Target, the septum formation inhibitor MinC from Clostridium: MRRTVRSGQIINYPGNIVIIGDVNAGSEIYADGNIIVLGALKGYAHAGFGGNSKAIVAAFYLQPEILQIANVMTRSPEGSDKPQYPEVARVKGGTIIVEPYLPNKFI

Starting binder, a nanobody numbered sequentially along its chain: QVQLQESGGGLVQAGSSLRLACAATGSFSSIYRMGWYRQAPGKQRGMVAIIRDDGSTDYADSVKGRFTISRDNAKNTVYLQMNSLKPEDTATYYCHAIVPLPGAPPNDLTQYWGQGTQVTVSS

Co-folded model of the target and the binder:
């Protein structure tokens, strides 16, 4: 998908989604699989909608209002610094963890 | 636990107005956001309107200019004023609330859904 997802837009797909563009506040993305944003993710993203806790959410700038993977839901911490690098979110130990994307991790 | 009770649905003619209400009751420290979602037969559930704890709102494109969400904080109740209703607005409307997860880190959340109220718009 090659565009900005603007406020008021809702994307729902029974698979993996790659967005080449930004996902703005006030938008919502739902996927049964992974959500990859080659841009800033600031809206609501729900990966693993059918309960797949192995799904991930990744973005160049991962700043979601709400992030959900399977049944685990969180918000960005107040006062957190703007990300300086791409990040990947996944469920580990029943919580969402966010880690830097390191280029050699995904070859 | 949070319970969400919707009211105000019904059968109306195209061009009419309806006002939905959703009252949140139960035990919670705060409500991060509340809103309305709708689902028509054969379609996936979609956001209609949301209102956050800071009062900011967002609307689906299909309802902008026709629907207005508002909140009475004293009653923990949200309202959806639906004007200029169209047959395409026919759906079950669900109240949705997002609250802090009790006993968890501050940014961990949970959600609740109402049972839904039917809105049917005939031509």
């Amino acid at each position: 998908m090659r565009r900005t997802v603007r406020s008021g837009q809702i994307i729902n797909y029974p698979g993996n989604i790659v967005i080449i563009g930004d996902v703005n506040a006030g938008s919502e993305i739902y996927a049964d699989g992974n959500i990859i944003v080659l841009g800033a993710l600031k809206g609501y993203a729900h990966a693993g909608f059918g309960g797949n806790s192995k799904a991930i959410v990744a973005a160049f700038y991962l700043q979601p209002e709400i992030l959900q993977i399977a049944n685990v839901m969180t918000r960005s911490p107040e006062g957190s610094d703007k990300p300086q690098y791409p990040e990947v979110a996944r469920v580990k130990g029943g919580t969402i963890i966010v880690e830097p994307y390191l280029p050699n991790k995904f070859i | 636990q949070v319970q969400l009770q919707e009211s105000g649905g019904g059968l109306v003619q195209a061009g009419s107005s309806l006002r939905l209400a959703c009252a949140a009751t139960g035990s919670f420290s705060s409500i991060y956001r509340m809103g309305w979602y709708r689902q028509a037969p054969g379609k996936q559930r979609g956001m209609v309107a949301i209102i956050r704890d800071d009062g900011s709102t967002d609307y689906a494109d299909s309802v902008k200019g026709r629907f207005t969400i508002s909140r009475d904080n004293a009653k923990n109740t949200v309202y959806l004023q639906m004007n200029s209703l169209k047959p395409e607005d026919t759906a079950t409307y669900y109240c949705h609330a997002i609250v802090p997860l009790p006993g968890a880190p501050p940014n961990d959340l949970t959600q609740y859904w109402g049972q839904g109220t039917q809105v049917t718009v005939s031509s």

All structures and binding effects described here are computed predictions rather than measurements.

## Variant 1

With Asn107→Leu + Leu109→Glu in the binder's CDR3, predicted binding is greatly reduced. In the starting design, these residues use their backbones to hydrogen-bond with the target's Met73, Thr74 and Arg75, and Leu109 lies against all three. The variant cannot be placed reliably. A charge in leucine's nonpolar seat may be costly, though the edits are not separated.

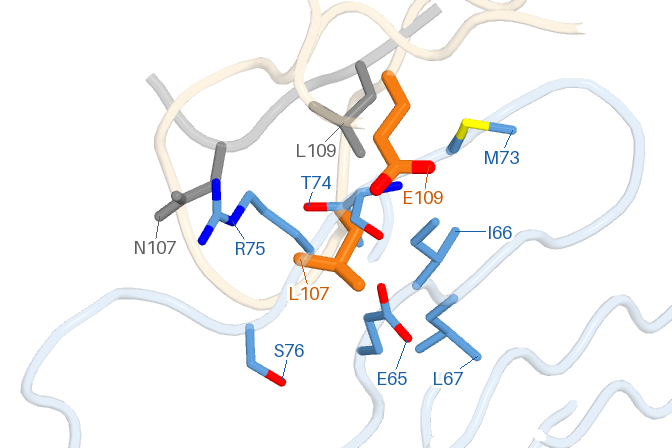
Asn107→Leu + Leu109→Glu overlaid on the earlier pose near target Met73, Thr74 and Arg75, with old side chains gray, new ones orange and target residues blue. Here and below, any dashes link polar atoms that lie close in one sampled model; the discussion ignores those that don't recur across predictions.

## Variant 2

Arg33→Met + Asp108→Gly has a negative predicted effect. Arg33, in CDR1, forms salt bridges with the target's Glu28 and Glu65 and rests on its Ile66, while Asp108, in CDR3, only grazes the target. The new binding mode is uncertain. Methionine cannot pair with acids and glycine may loosen the loop, so either could contribute.

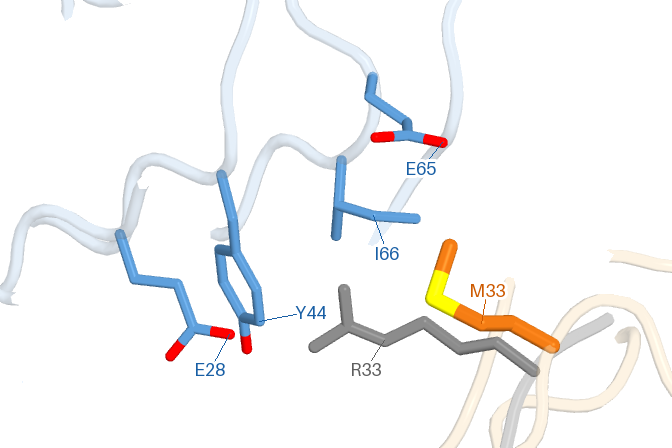
Arg33→Met with target Glu28, Glu65 and Ile66.

## Variant 3

Arg52→Gly + Asp108→Tyr scores far below the running best, still the starting design. Arg52 reaches from CDR2 to form a salt bridge with target Glu65, which glycine cannot do. No dependable pose emerges. Losing that charge pair is a plausible cause, but the bulky ring added at 108 may also matter.

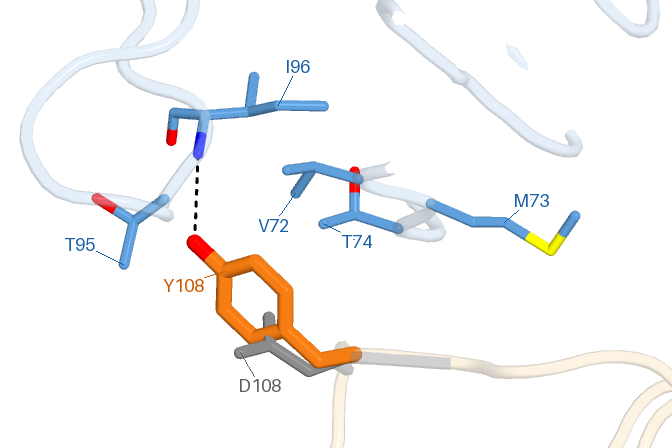
Asp108→Tyr with target Val72, Met73, Thr74 and Thr95.

## Variant 4

Predicted binding is much weaker with Arg33→Gln + Asp108→Glu. Glutamine is polar but lacks the charge that pairs Arg33 with target Glu28 and Glu65, while glutamate merely lengthens the acid at 108. The pose is again unresolved. Both variants that remove Arg33 fall behind, suggesting that its charge matters, although each also alters 108.

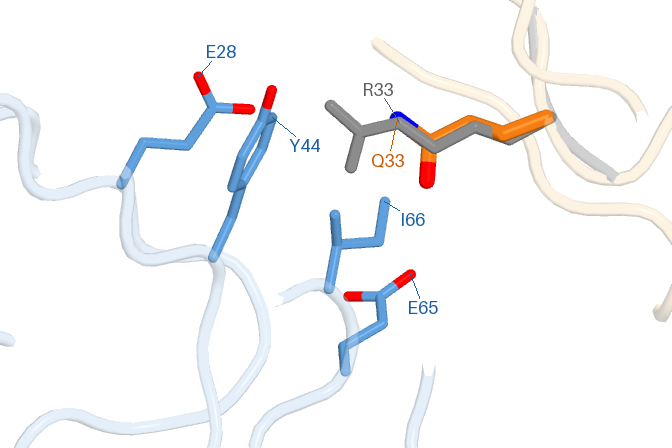
Arg33→Gln overlaid on the earlier pose, near target Glu28, Glu65 and Ile66.

## Variant 5

Leu109→Ala gives a poorer predicted binder. Alanine could in principle keep the backbone hydrogen bond to target Met73, but it is too short to cover Met73, Thr74 and Arg75 as leucine does. Its placement is uncertain. This lone edit suggests that the leucine side chain itself helps seat CDR3.

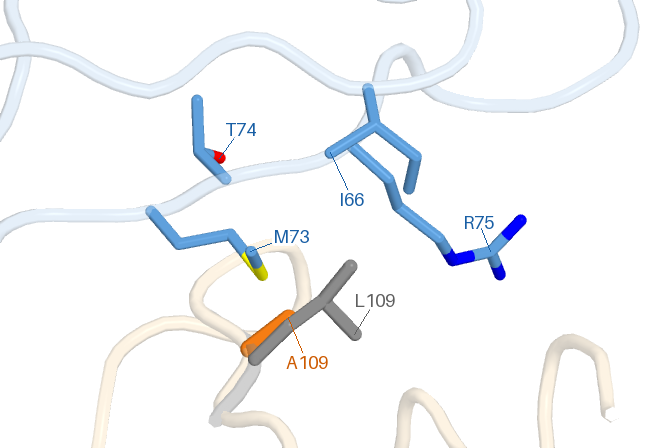
Leu109→Ala with target Ile66, Met73, Thr74 and Arg75.

## Variant 6

For Asp58→His in CDR2, the predicted effect is negative. Aspartate hydrogen-bonds to target Ser7 and sits against Gly26. Histidine lies against the target loop at Ala25 and Gly26 but loses the bond to Ser7. The added contact apparently does not repay the loss of a well-placed hydrogen-bond acceptor.

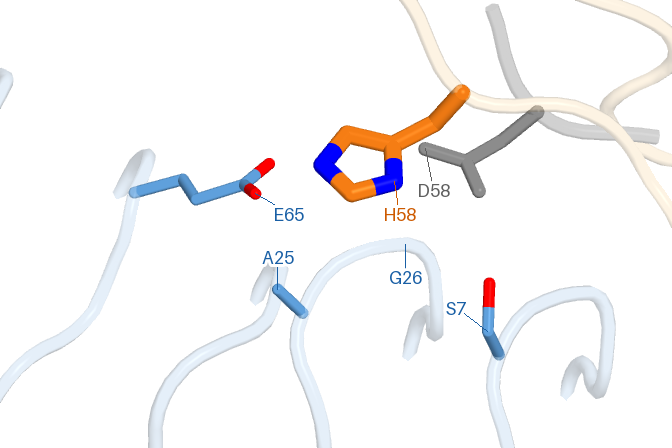
Asp58→His with target Ser7, Ala25 and Gly26.

## Variant 7

Asp108→Gln improves predicted binding and becomes the running best. Like aspartate, glutamine only brushes target Met73 and Thr74, now adding a light touch on Thr95. Elsewhere, binder Tyr32 gains a hydrogen bond to the backbone of target Glu65, while binder Lys64 approaches the like-charged target Arg6. Removing the acid may help the loop settle, but the direct contacts explain little.

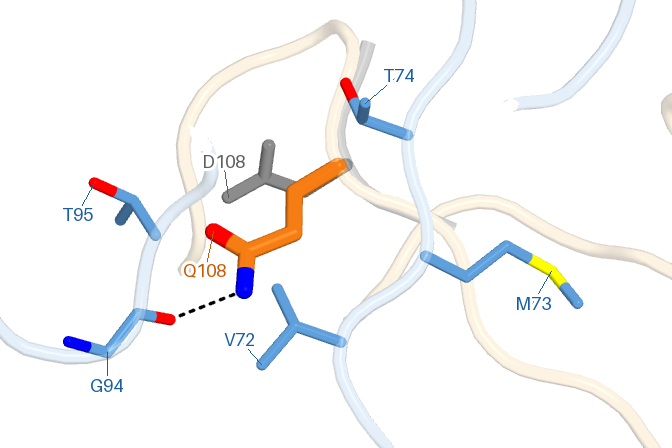
Asp108→Gln with target Met73, Thr74, Gly94 and Thr95.

## Variant 8

Gln108→Val scores far below the new running best. Valine stays at the fringe of target Met73 and Thr74 without reaching Thr95, and binder Tyr32 loses its bond to the target Glu65 backbone. A branched, nonpolar side chain may suit this loop position poorly, though such small contact changes hardly account for so large a drop.

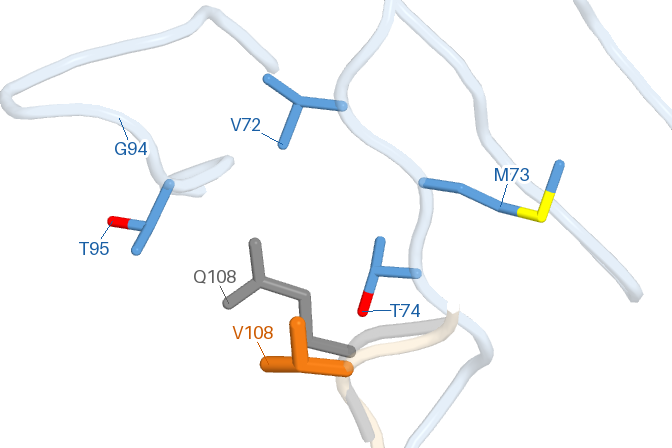
Gln108→Val with target Met73, Thr74 and Thr95.

## Variant 9

With Leu109→Phe, predicted binding is sharply reduced. Phenylalanine keeps the nonpolar character that leucine brings to target Met73, Thr74 and Arg75, yet the complex has no trustworthy pose. Taken with the alanine result, this suggests a site selective for shape, where a rigid ring may disturb the backbone pairing with Met73.

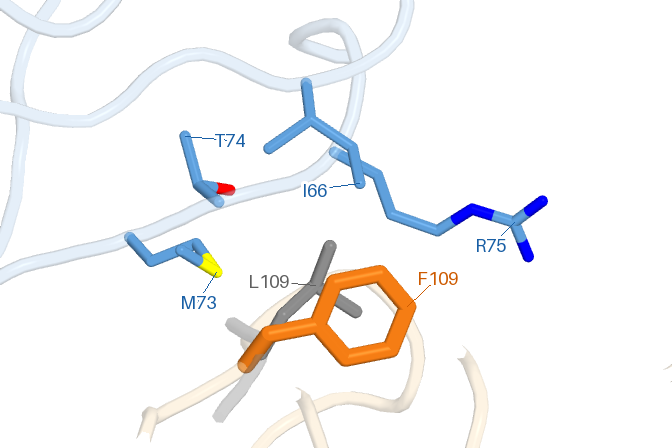
Leu109→Phe with target Ile66, Met73, Thr74 and Arg75.

## Variant 10

Tyr32→Arg + Leu109→Glu makes a much poorer predicted binder. Tyr32, in CDR1, lies against target Ile66 and Arg75 and bonds to the Glu65 backbone. Arginine there would put a positive charge near target Arg75, and glutamate again replaces the nonpolar leucine. With no reliable pose, the two effects cannot be disentangled.

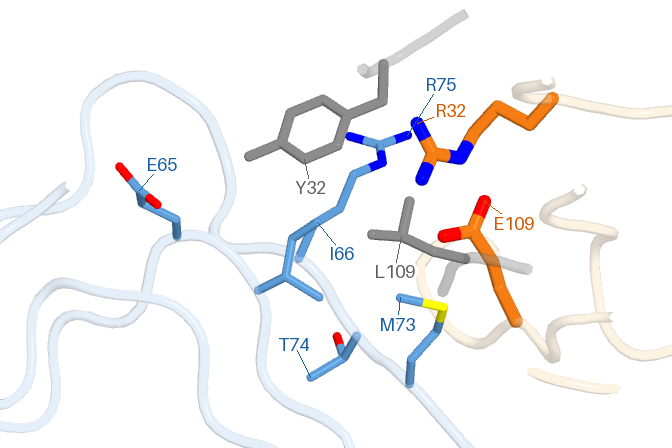
Tyr32→Arg + Leu109→Glu with target Glu65, Ile66, Met73 and Arg75.

## Variant 11

Predicted binding is stronger with Tyr59→Asp + Asn107→Phe, and both edits are carried forward. Phe107 gives up a side-chain hydrogen bond that asparagine makes to target Thr74 in the preceding design, but keeps its backbone bonds to Thr74 and Arg75 and lays its ring against Arg75 and Pro77. Position 59, in CDR2, only skims target Gly8 before and after, while binder Lys64 loses its bond to the target Ser7 backbone. The ring's extra contact is a plausible source of the gain, but neither edit is tested alone.

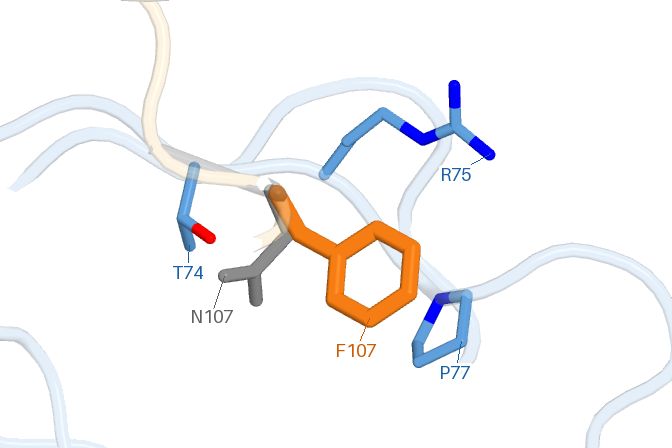
Asn107→Phe with target Thr74, Arg75 and Pro77.

## Variant 12

Tyr32→Asn has a strongly negative predicted effect. Asparagine can form hydrogen bonds, but is probably too short to reach the target Glu65 backbone while covering Ile66 and Arg75 as tyrosine does. Its pose remains undetermined. This edit on its own shows that the predictions depend heavily on Tyr32.

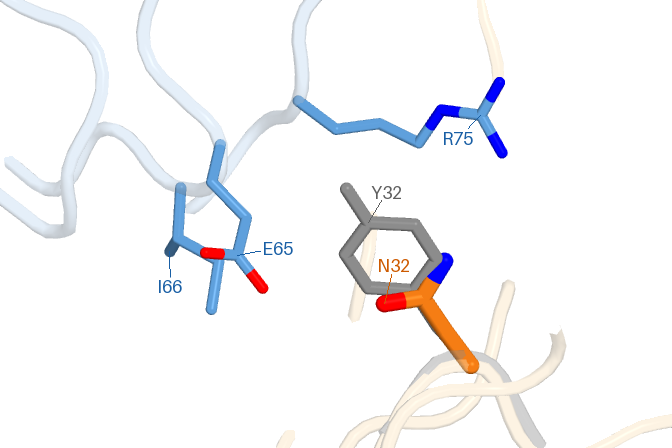
Tyr32→Asn overlaid on the earlier pose, near target Glu65, Ile66 and Arg75.

## Variant 13

Asp59→Gly + Gln111→Asp scores above the running best and replaces it. Gly59 has only glancing contact with target Ser7 and Gly8, and Asp111, in CDR3, rests against target Met73 as glutamine did. In the binder's framework, Tyr37 gains contact with target Ile10 and Met47 with Gly8, while Ile98 in CDR3 leaves Met73. A small reseating of the binder may explain the gain, which cannot be assigned to either edit.

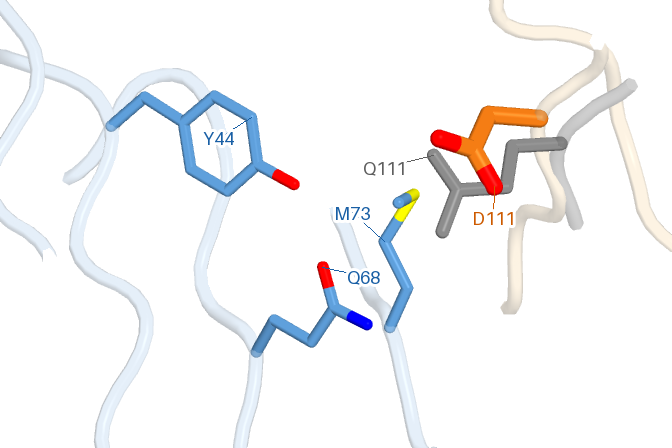
Gln111→Asp with target Tyr44, Gln68 and Met73.

## Variant 14

Tyr32→Met + Asp58→Ser leaves predicted binding far weaker. Methionine still contacts target Ile66 and Arg75 but loses the bond to the Glu65 backbone, and serine loses the bond to target Ser7, keeping only faint contact there and at Gly26. Binder Asp53 gains a salt bridge to target Arg75, but Arg33 loses its bridge to Glu65 and Arg52 no longer nestles against that residue. The pair of edits appears to unsettle the polar network around Glu65.

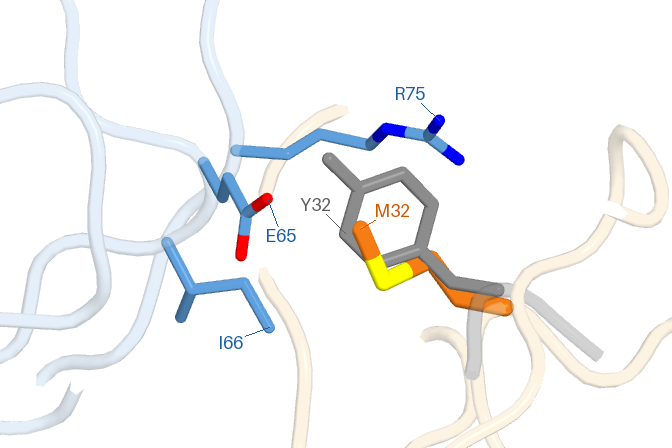
Tyr32→Met with target Glu65, Ile66 and Arg75.

## Variant 15

Leu109→Arg + Thr110→Ser greatly reduces predicted binding. Thr110 is at the margin of the interface, just grazing target Met73, whereas arginine at 109 would replace a close nonpolar contact with a positive charge near target Arg75. No convincing pose is found. Given the earlier results at 109, losing leucine is the likelier cause, though it is not isolated here.

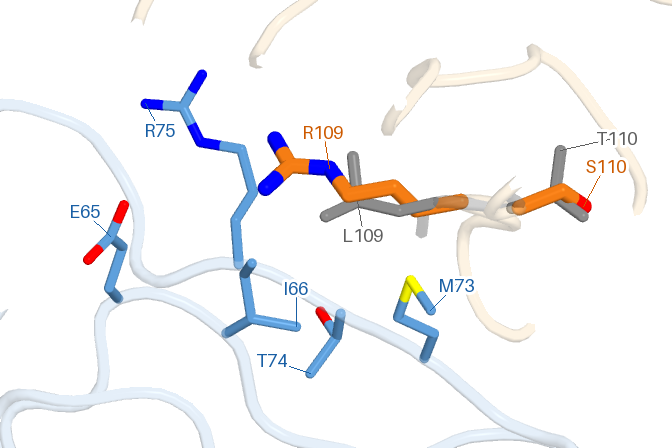
Leu109→Arg + Thr110→Ser overlaid on the earlier pose, near target Met73, Thr74 and Arg75.

## Variant 16

With Gln108→Ser, predicted binding is essentially unchanged, and the running best keeps glutamine. By this stage Gln108 hydrogen-bonds to the backbone of target Gly94, while serine only brushes Met73 and Thr74. That bond therefore seems dispensable. Together with the aspartate and valine results, this suggests a preference for an uncharged polar side chain.

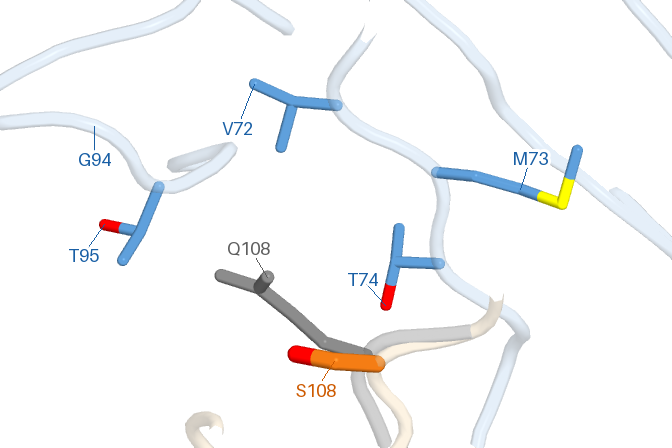
Gln108→Ser with target Met73, Thr74 and Gly94.

## The final design and what MinC favors

The best design overall is variant 13, which differs from the start by Tyr59→Gly + Asn107→Phe + Asp108→Gln + Gln111→Asp. Its predicted binding is far stronger, and its interface is modelled with confidence.

Final sequence: QVQLQESGGGLVQAGSSLRLACAATGSFSSIYRMGWYRQAPGKQRGMVAIIRDDGSTDGADSVKGRFTISRDNAKNTVYLQMNSLKPEDTATYYCHAIVPLPGAPPFQLTDYWGQGTQVTVSS

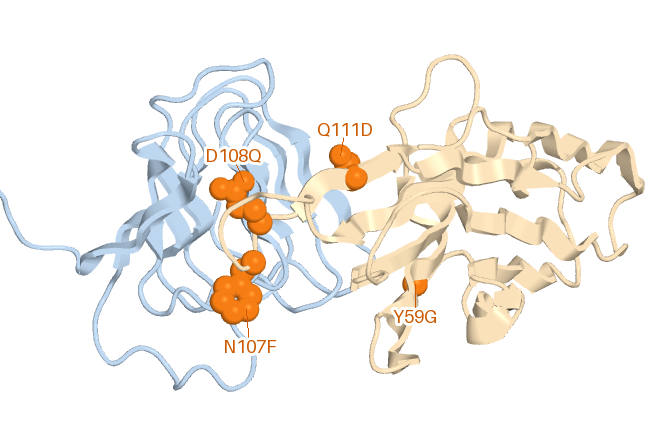
The whole final complex, with the target pale blue, the binder pale orange and side chains that differ from the start as orange spheres.

The predictions favor a CDR3 whose backbone pairs with the target's Met73–Arg75 stretch through binder positions 107 and 109. Position 109 does best with leucine, and 107 accommodates an aromatic ring against target Arg75 and Pro77. Between them, 108 favors a neutral polar residue such as glutamine or serine. Gly59 and Asp111 are compatible with the best predicted binding, though their separate contributions are unknown.

Across the rest of the interface, the predictions favor tyrosine at 32, combining a ring against target Ile66 and Arg75 with a hydrogen bond to the Glu65 backbone, and aspartate at 58 to bond with target Ser7. They also support keeping binder Arg33 and Arg52 opposite the acidic Glu28 and Glu65, although these arginines were only replaced alongside other edits. Framework Tyr37 and Met47, never varied, cover target Ile10 and Glu28.

The predictions argue against shrinking, enlarging or charging the side chain at 109, placing valine at 108, or giving up the hydrogen bonds at 32 and 58 and the positive charges facing the target's glutamates.